User: The target is the UPF0250 protein KA049_00085 from Betaproteobacteria.

Target sequence: MTTPNNPPSALEELMEFPCDFNLKVMGYNQPELVSEVCAIIAANCSDFDPEGNVTTRASSSAKYVALTVMMRAESKAQLDVIYQALHNHPLVKITL

Starting nanobody, numbered sequentially along the chain: EVQLVESGGGLVQAGGSLRLSCVASGISILSAALAWYRQPPGNERDWVATIILGETDYADSVKGRFTVSRDNAKNTLYLQMNSLEPEDTATYYCWDDIKEIWGQGTLVTVSS

Predicted structure:
Amino acid sequence: MTTPNNPPSALEELMEFPCDFNLKVMGYNQPELVSEVCAIIAANCSDFDPEGNVTTRASSSAKYVALTVMMRAESKAQLDVIYQALHNHPLVKITL
Amino acid sequence: EVQLVESGGGLVQAGGSLRLSCVASGISILSAALAWYRQPPGNERDWVATIILGETDYADSVKGRFTVSRDNAKNTLYLQMNSLEPEDTATYYCWDDIKEIWGQGTLVTVSS
Repeated sequence: MTTPNNPPSALEELMEFPCDFNLKVMGYNQPELVSEVCAIIAANCSDFDPEGNVTTRASSSAKYVALTVMMRAESKAQLDVIYQALHNHPLVKITL
Repeated sequence: EVQLVESGGGLVQAGGSLRLSCVASGISILSAALAWYRQPPGNERDWVATIILGETDYADSVKGRFTVSRDNAKNTLYLQMNSLEPEDTATYYCWDDIKEIWGQGTLVTVSS
């Protein structure tokens, strides 16, 4: 019941920071998706390594790609900024 | 935890129709990335259809014959299968594309 402003559900619960966090993103399978998602993470995470902390997988239909981003989450405010930027990105369809 | 439970499989004659159900728990069906796969006897699982945020896509072999739909009140994904052919005989699976979780499958047998 729930969230009129659509924040991610994980951010409504108390989390202990800092913590290791696996951010899941699904978006359109276009050349820019991975690099643009990584740019959003890198702008908000000081020690993010896109080669070591990102895995990709083609979705069931191959029209989409799924990314798992392993990051160190330092605060709720940091995660809120990241989720908002991803939600607003035209190539991103789902974030968890 | 996410669980997917398929039902509705059975024996049907060629040319017939059948509707499969996948009841989800632990997620909202409307915000999930879900797919149907099928595994013919002795073969690998083949992709059938995907629905992501209301956008659908279908394998060429089923376009025009199969339709996915959702019922939010029952948190259920459906696969409507029309004009069934013996080649559609398979165990049909529901798949959560982001959480990477399979259901247990439901067997469809199409007799000639």

Reply: Every structure and binding outcome discussed here is a computational prediction, not a measurement.

User: What happens with T50E and I98M together?

Reply: The pair is expected to enhance affinity. In the binder's CDR2, Thr50 hydrogen-bonds to the target's Ser60, while the longer Glu50 bonds to both the side chain and backbone of Ser61 in the same loop. In CDR3, Met98 keeps the isoleucine's contacts with the target's Lys24, Met26, Ile94 and Leu96 and adds Val25. Either change could be responsible, and both enter the parent sequence, the best design so far.

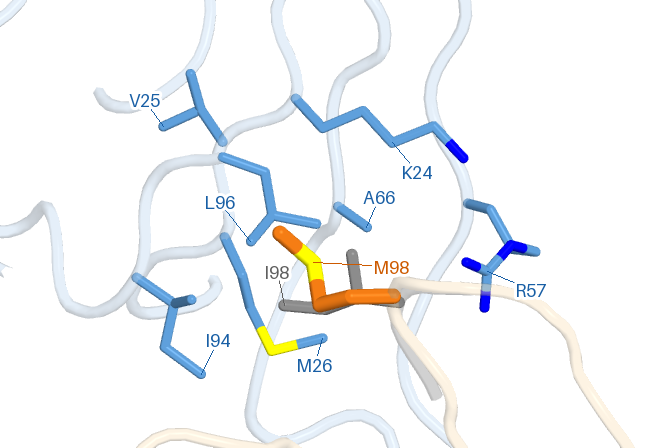
I98M is shown with the old side chain gray, the new one orange and target residues blue, including Lys24, Val25 and Met26. The close-ups each come from a single predicted structure, whose polar contacts are dashed; the discussion ignores those that don't recur across predictions.

User: How does S31N with E55D compare?

Reply: It is about level by the score, so the parent sequence stays. Binder position 31, in CDR1, only grazes the target's Ile94 with either side chain. In CDR2, Glu55 hydrogen-bonds to the target's Tyr28 and Tyr64, whereas the shorter Asp55 holds only Tyr64. The Tyr28 bond appears dispensable here.

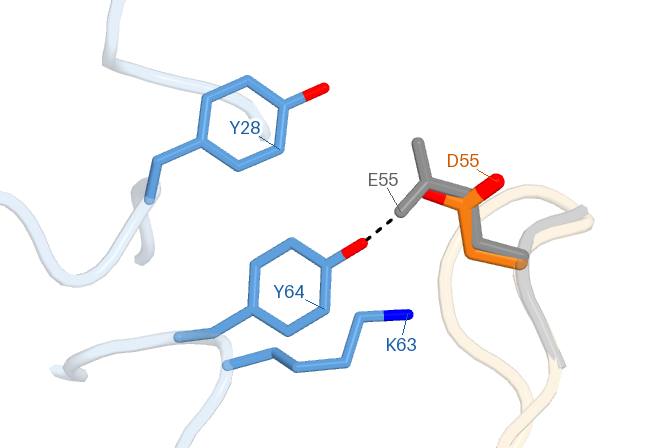
E55D is shown with the target's Tyr28, Lys63 and Tyr64.

User: And S31N alone?

Reply: Predicted affinity is essentially unchanged, and the change is not kept. Like serine, the binder's Asn31 scarcely reaches the target's Ile94, which suggests that this position contributes little.

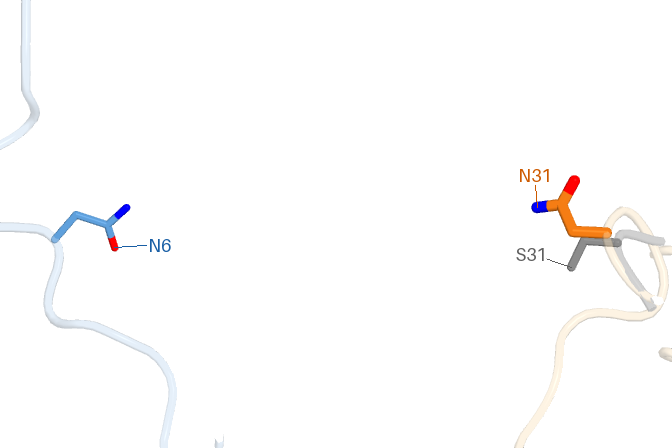
S31N is shown with the target's Asn6.

User: What does E55M do?

Reply: This variant is inferior by the score and is dropped. The binder's Met55 has no carboxylate to accept hydrogen bonds from the target's Tyr28 and Tyr64, and it only brushes Tyr64. Losing both bonds with little in return may explain the cost in this parent sequence.

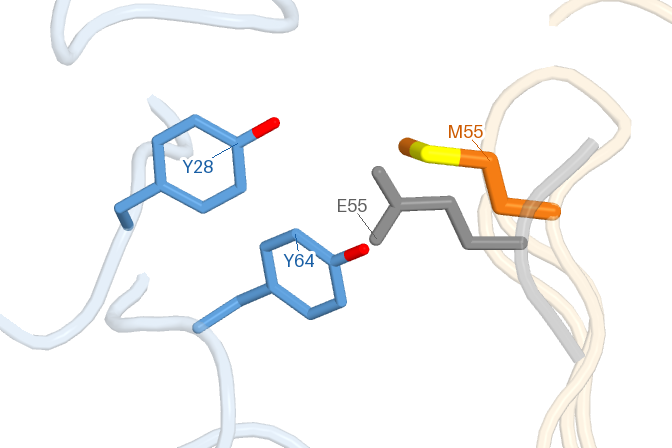
E55M is shown with the target's Tyr28 and Tyr64.

User: What about L53D and D57F, both in CDR2?

Reply: Together they are superior by the score and are carried forward. The binder's Asp53 gives up the leucine's contact with the target's Ile94 but forms a salt bridge with Lys93. Its Phe57 loses the aspartate's salt bridge to the target's Lys63, yet still lies against Ser61 and Lys63 and adds Tyr64. The binder's Glu50 also gains a hydrogen bond to the target's Ser59. The new charge pair and the aromatic contact are both plausible contributors.

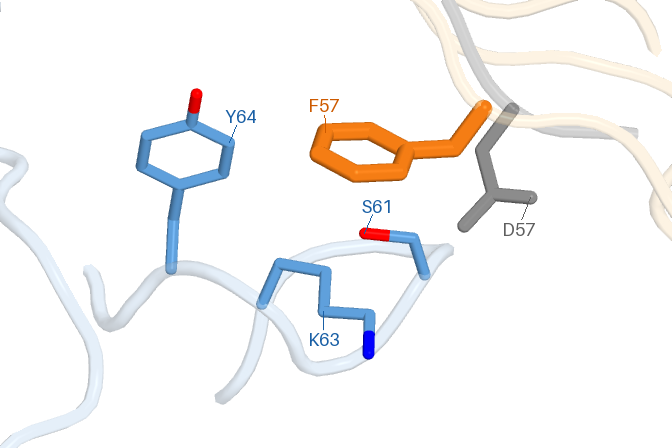
D57F is shown with the target's Ser61, Lys63 and Tyr64.

User: Suppose I52F is combined with F57E.

Reply: That is expected to reduce affinity, so neither is kept. In CDR2, Ile52 rests on the target's Met26 and Tyr64, and Phe52 extends this to Gly27, Tyr28, Lys93 and Ile94. The binder's Glu57 restores a salt bridge to the target's Lys63 but leaves Tyr64, while its Glu50 loses hydrogen bonds to Ser59 and Ser60. The added contacts apparently do not offset these losses, though neither change can be blamed alone.

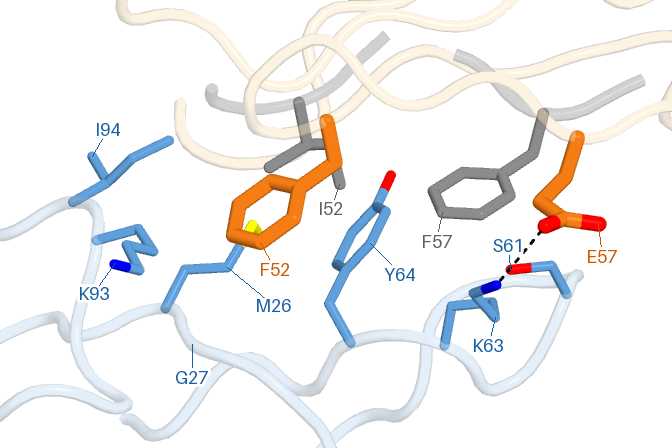
I52F and F57E are shown with target residues including Met26, Lys63 and Tyr64.

User: How do E55F and F57K fare?

Reply: The variant is far inferior by the score and is discarded. No reliable binding arrangement is predicted, so there are no new contacts to read. The binder gives up Glu55's hydrogen bond and Phe57's ring contact, both with the target's Tyr64. A lysine might also be repelled by the target's Lys63, but that is conjecture.

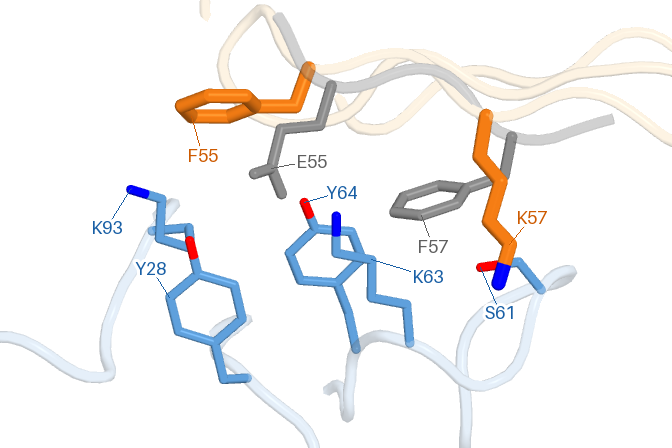
E55F and F57K are shown with target residues including Tyr28, Lys63 and Tyr64.

User: What is the effect of S31M with F57Y?

Reply: The score is about the same, and the parent sequence stands. The binder's Met31 remains at the fringe of the target's Ile94, and its Tyr57 meets Ser61, Lys63 and Tyr64 just as phenylalanine does. Either ring seems to serve, with no evident benefit from the hydroxyl.

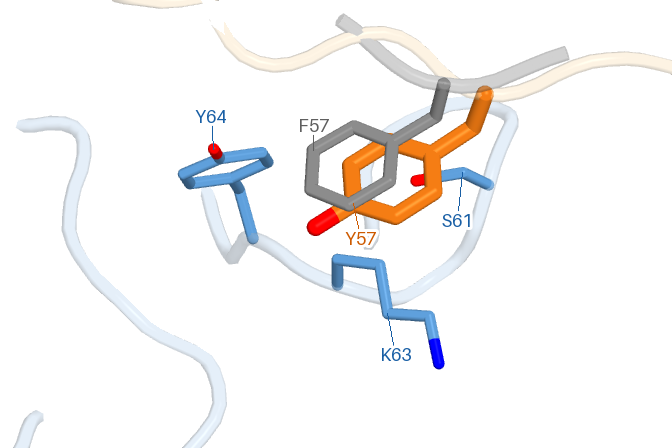
F57Y is shown with the target's Ser61, Lys63 and Tyr64.

User: And E55V with M98L?

Reply: Lower affinity is expected, and the pair is set aside. The binder's Val55 cannot make the glutamate's hydrogen bond to the target's Tyr64. Its Leu98 retains the backbone hydrogen bond to the target's Lys24 and the contacts with Met26, Ile94 and Leu96, but no longer nestles against Lys24 and Val25. A branched side chain may follow this strand less well than methionine, although either change could carry the cost.

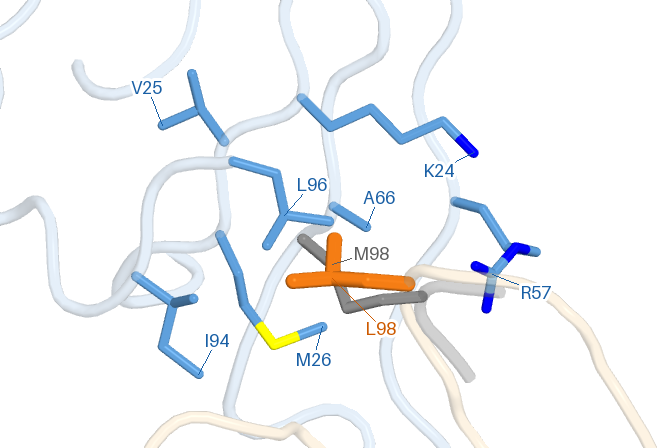
M98L is shown with target residues including Lys24, Val25 and Met26.

User: What does A33L do in CDR1?

Reply: It is inferior by the score and is not adopted. The binder's Ala33 touches the target's Met26, and Leu33 reaches Tyr64 as well. However, the binder's Ile52 and Asp97 both lose contact with Met26, and its Glu50 sits less closely against the target's Ser60. The larger side chain probably crowds its neighbors.

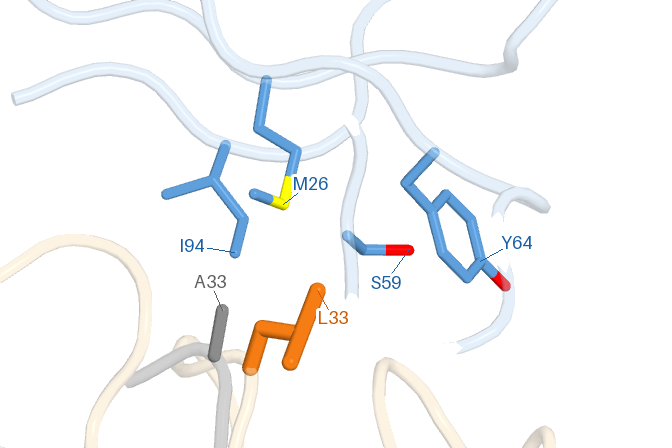
A33L is shown with target residues including Met26 and Tyr64.

User: What if E50T and M98I restore those two starting residues?

Reply: The reversal is expected to reduce affinity, so Glu50 and Met98 stay. The binder's Glu50 hydrogen-bonds across the target's Ser59, Ser60 and Ser61, whereas Thr50 bonds only to Ser60. Its Ile98 loses the target's Val25, and framework Tyr37 loses a hydrogen bond to the target's Ser60. The binder's Asp97 picks up contacts with that loop, apparently too little to compensate. This agrees with the first variant, again without separating the two positions.

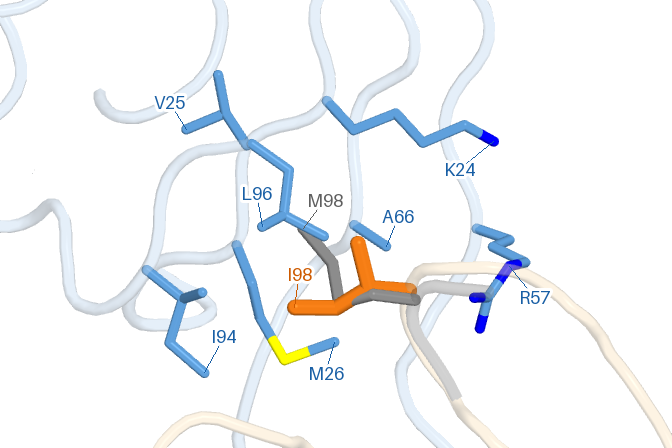
M98I is shown with target residues including Lys24, Val25 and Met26.

User: How about E50T with I52L?

Reply: A large drop in affinity is expected, and the parent sequence is retained. The binder has no dependable predicted placement, so contacts cannot explain the result. Removing its Glu50 sacrifices hydrogen bonds to the target's serine loop, and its Ile52 normally meets Met26 and Tyr64, but the share of each change is unknown.

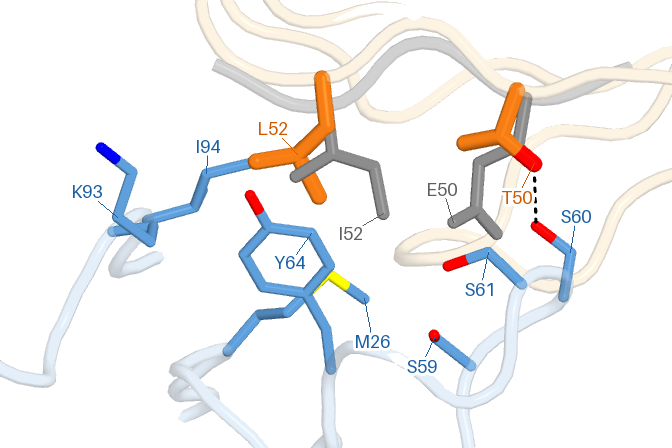
E50T and I52L are shown with target residues including Met26, Ser59, Ser60, Ser61 and Tyr64.

User: What comes of D97E in CDR3?

Reply: This single change is superior by the score and joins the parent sequence. The binder's Asp97 touches the target's Met26 and forms a salt bridge with Arg57. Glu97 gives up both and keeps the backbone hydrogen bond to Arg57, while touching Ser59 and hydrogen-bonding to the side chain and backbone of Ser60. The extra methylene seems to place the carboxylate better for the serine loop, even though the binder's Glu100 also loses a salt bridge to the target's Lys24.

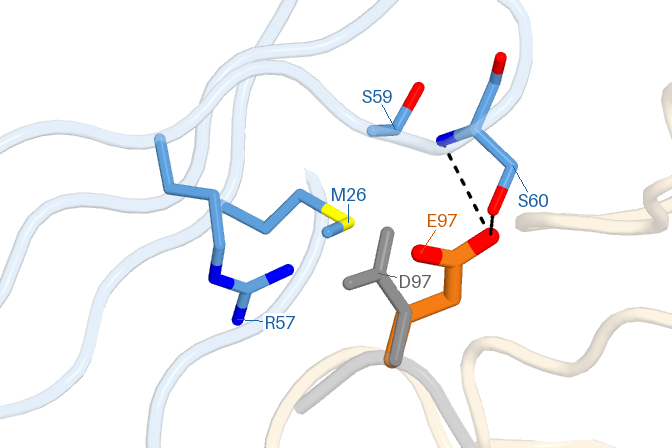
D97E is shown with the target's Met26, Arg57, Ser59 and Ser60.

User: And I52P?

Reply: Proline is expected to reduce affinity sharply and is rejected. The binder's Pro52 retains the target's Tyr64 but loses Met26, and its Glu100 lies less closely against the target's Arg57. Proline covers less of this hydrophobic surface and may also distort CDR2 by restricting its backbone.

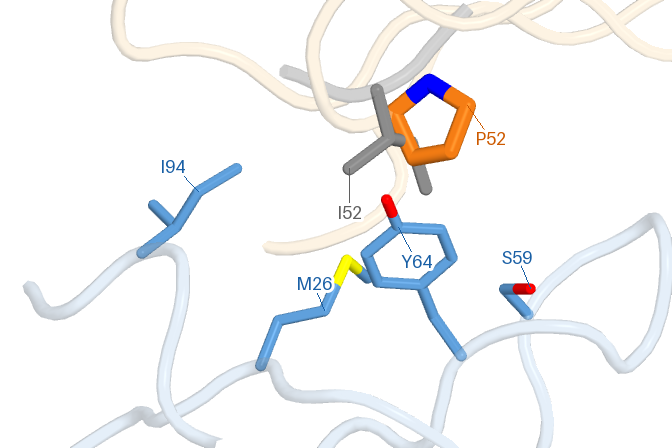
I52P is shown with target residues including Met26 and Tyr64.

User: What does E55M do in the current parent sequence?

Reply: Here the score is roughly unchanged, and Glu55 stays. The binder's Met55 loses the hydrogen bond to the target's Tyr64, and its Lys99 slips off the target's Leu96. The same change was costly earlier, when the glutamate also bonded to Tyr28, so its value seems to depend on the surrounding residues.

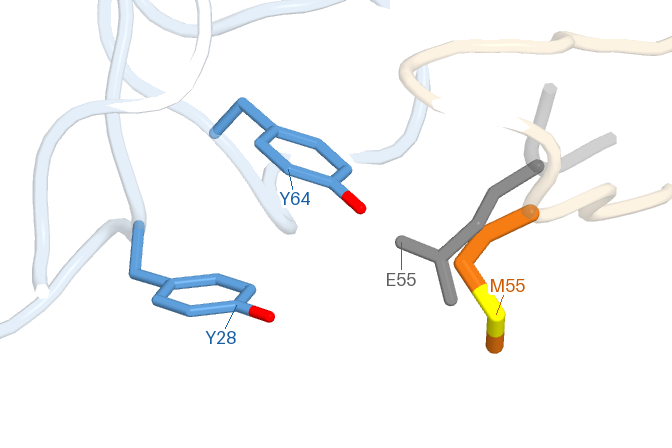
E55M is shown with the target's Tyr28 and Tyr64.

User: How does I52L with K99R turn out?

Reply: Higher affinity is expected, and both changes are carried forward. The binder's Leu52 keeps the target's Met26 and Tyr64 and adds Lys93 and Ile94, while its Glu50 gains contact with Tyr64. In CDR3, Arg99 rests against the target's Leu96 as lysine did. The contacts point toward Leu52, though the pair leaves the credit uncertain. Leucine's earlier poor showing, alongside E50T, evidently does not rule it out.

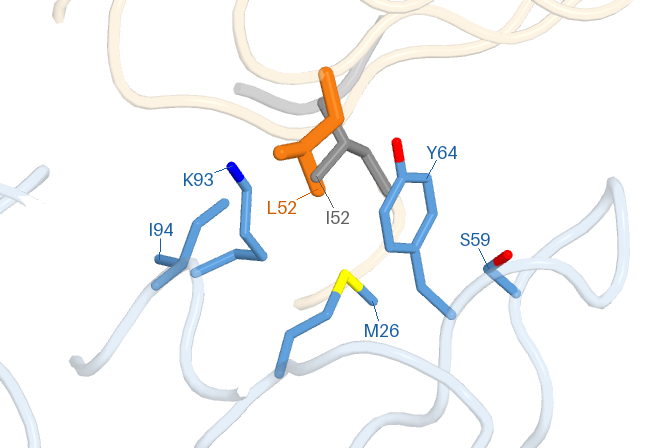
I52L is shown with target residues including Met26, Tyr64, Lys93 and Ile94.

User: What about D53E with E100R?

Reply: By the score this variant is far inferior, and it is not kept. The binder sits differently on the target. Its Glu53 touches the target's Ile94 instead of pairing with Lys93. In CDR3, Arg100 loses the glutamate's salt bridge to the target's Arg57, instead meeting Phe21 and hydrogen-bonding to the backbone of Asn22 and Leu96. Repulsion between the two arginines could drive the shift, but the change at position 53 may contribute too.

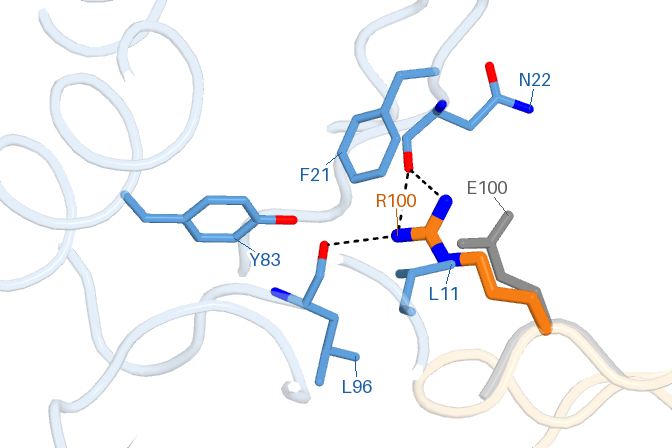
E100R is shown with the old binder overlaid on the new pose, near target residues including Phe21, Asn22 and Leu96.

User: And S31R with L52K?

Reply: These are expected to reduce affinity greatly, leaving the parent sequence as it is. The binder's Arg31 only skims the target's Ile94. Its Lys52 keeps the target's Tyr64 and Ile94 but loses Met26 and Lys93, and its Asp53 sits less closely against Lys93. A positive charge on a hydrophobic patch beside a target lysine is the likelier problem, although Arg31 is not tested alone.

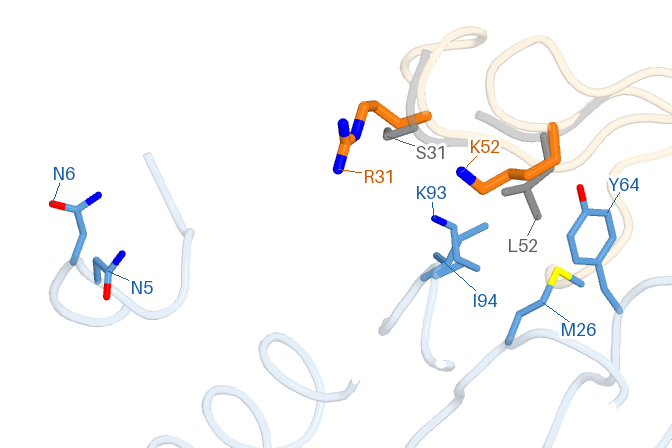
S31R and L52K are shown with target residues including Met26, Tyr64, Lys93 and Ile94.

User: Which design is best overall?

Reply: It is the one carrying T50E, I52L, L53D, D57F, D97E, I98M and K99R. It is far superior to the start by the score, and its interface is predicted with confidence.

Final sequence: EVQLVESGGGLVQAGGSLRLSCVASGISILSAALAWYRQPPGNERDWVAEILDGETFYADSVKGRFTVSRDNAKNTLYLQMNSLEPEDTATYYCWDEMREIWGQGTLVTVSS

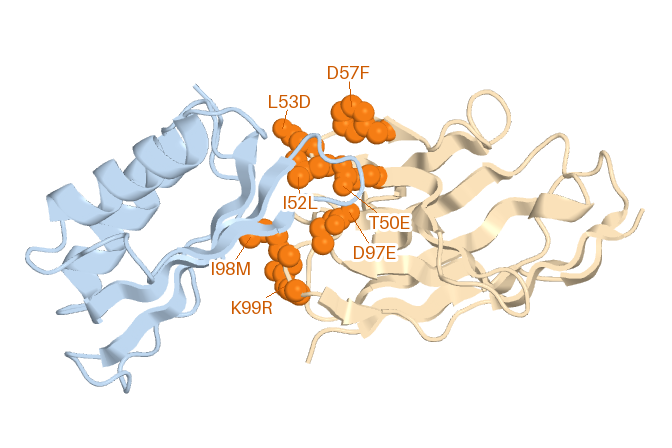
The final complex is shown with the target pale blue, the binder pale orange and the side chains that differ from the start as orange spheres.

User: What does this target want from a binder?

Reply: The predictions favor long acidic side chains at binder positions 50 and 97 to hydrogen-bond with the target's loop from Ser59 to Ser61, supported by the binder's framework Tyr37 and Trp47. On the target's strands around Met26, Tyr64 and Ile94, they favor binder Leu52 and Met98, with an aromatic ring at binder position 57 beside the target's Tyr64. Binder Asp53 and Glu100 complement the target's Lys93 and Arg57. Several of these preferences come from paired changes, so their individual weights are uncertain.

Binder position 31 tolerates serine, asparagine or methionine, and Glu55 matters in some settings more than others. The predictions argue against extra bulk at binder position 33 and proline at 52. They also caution against positive charges at binder positions 52, 57 and 100, each close to a basic target residue, though each is tested only alongside another change.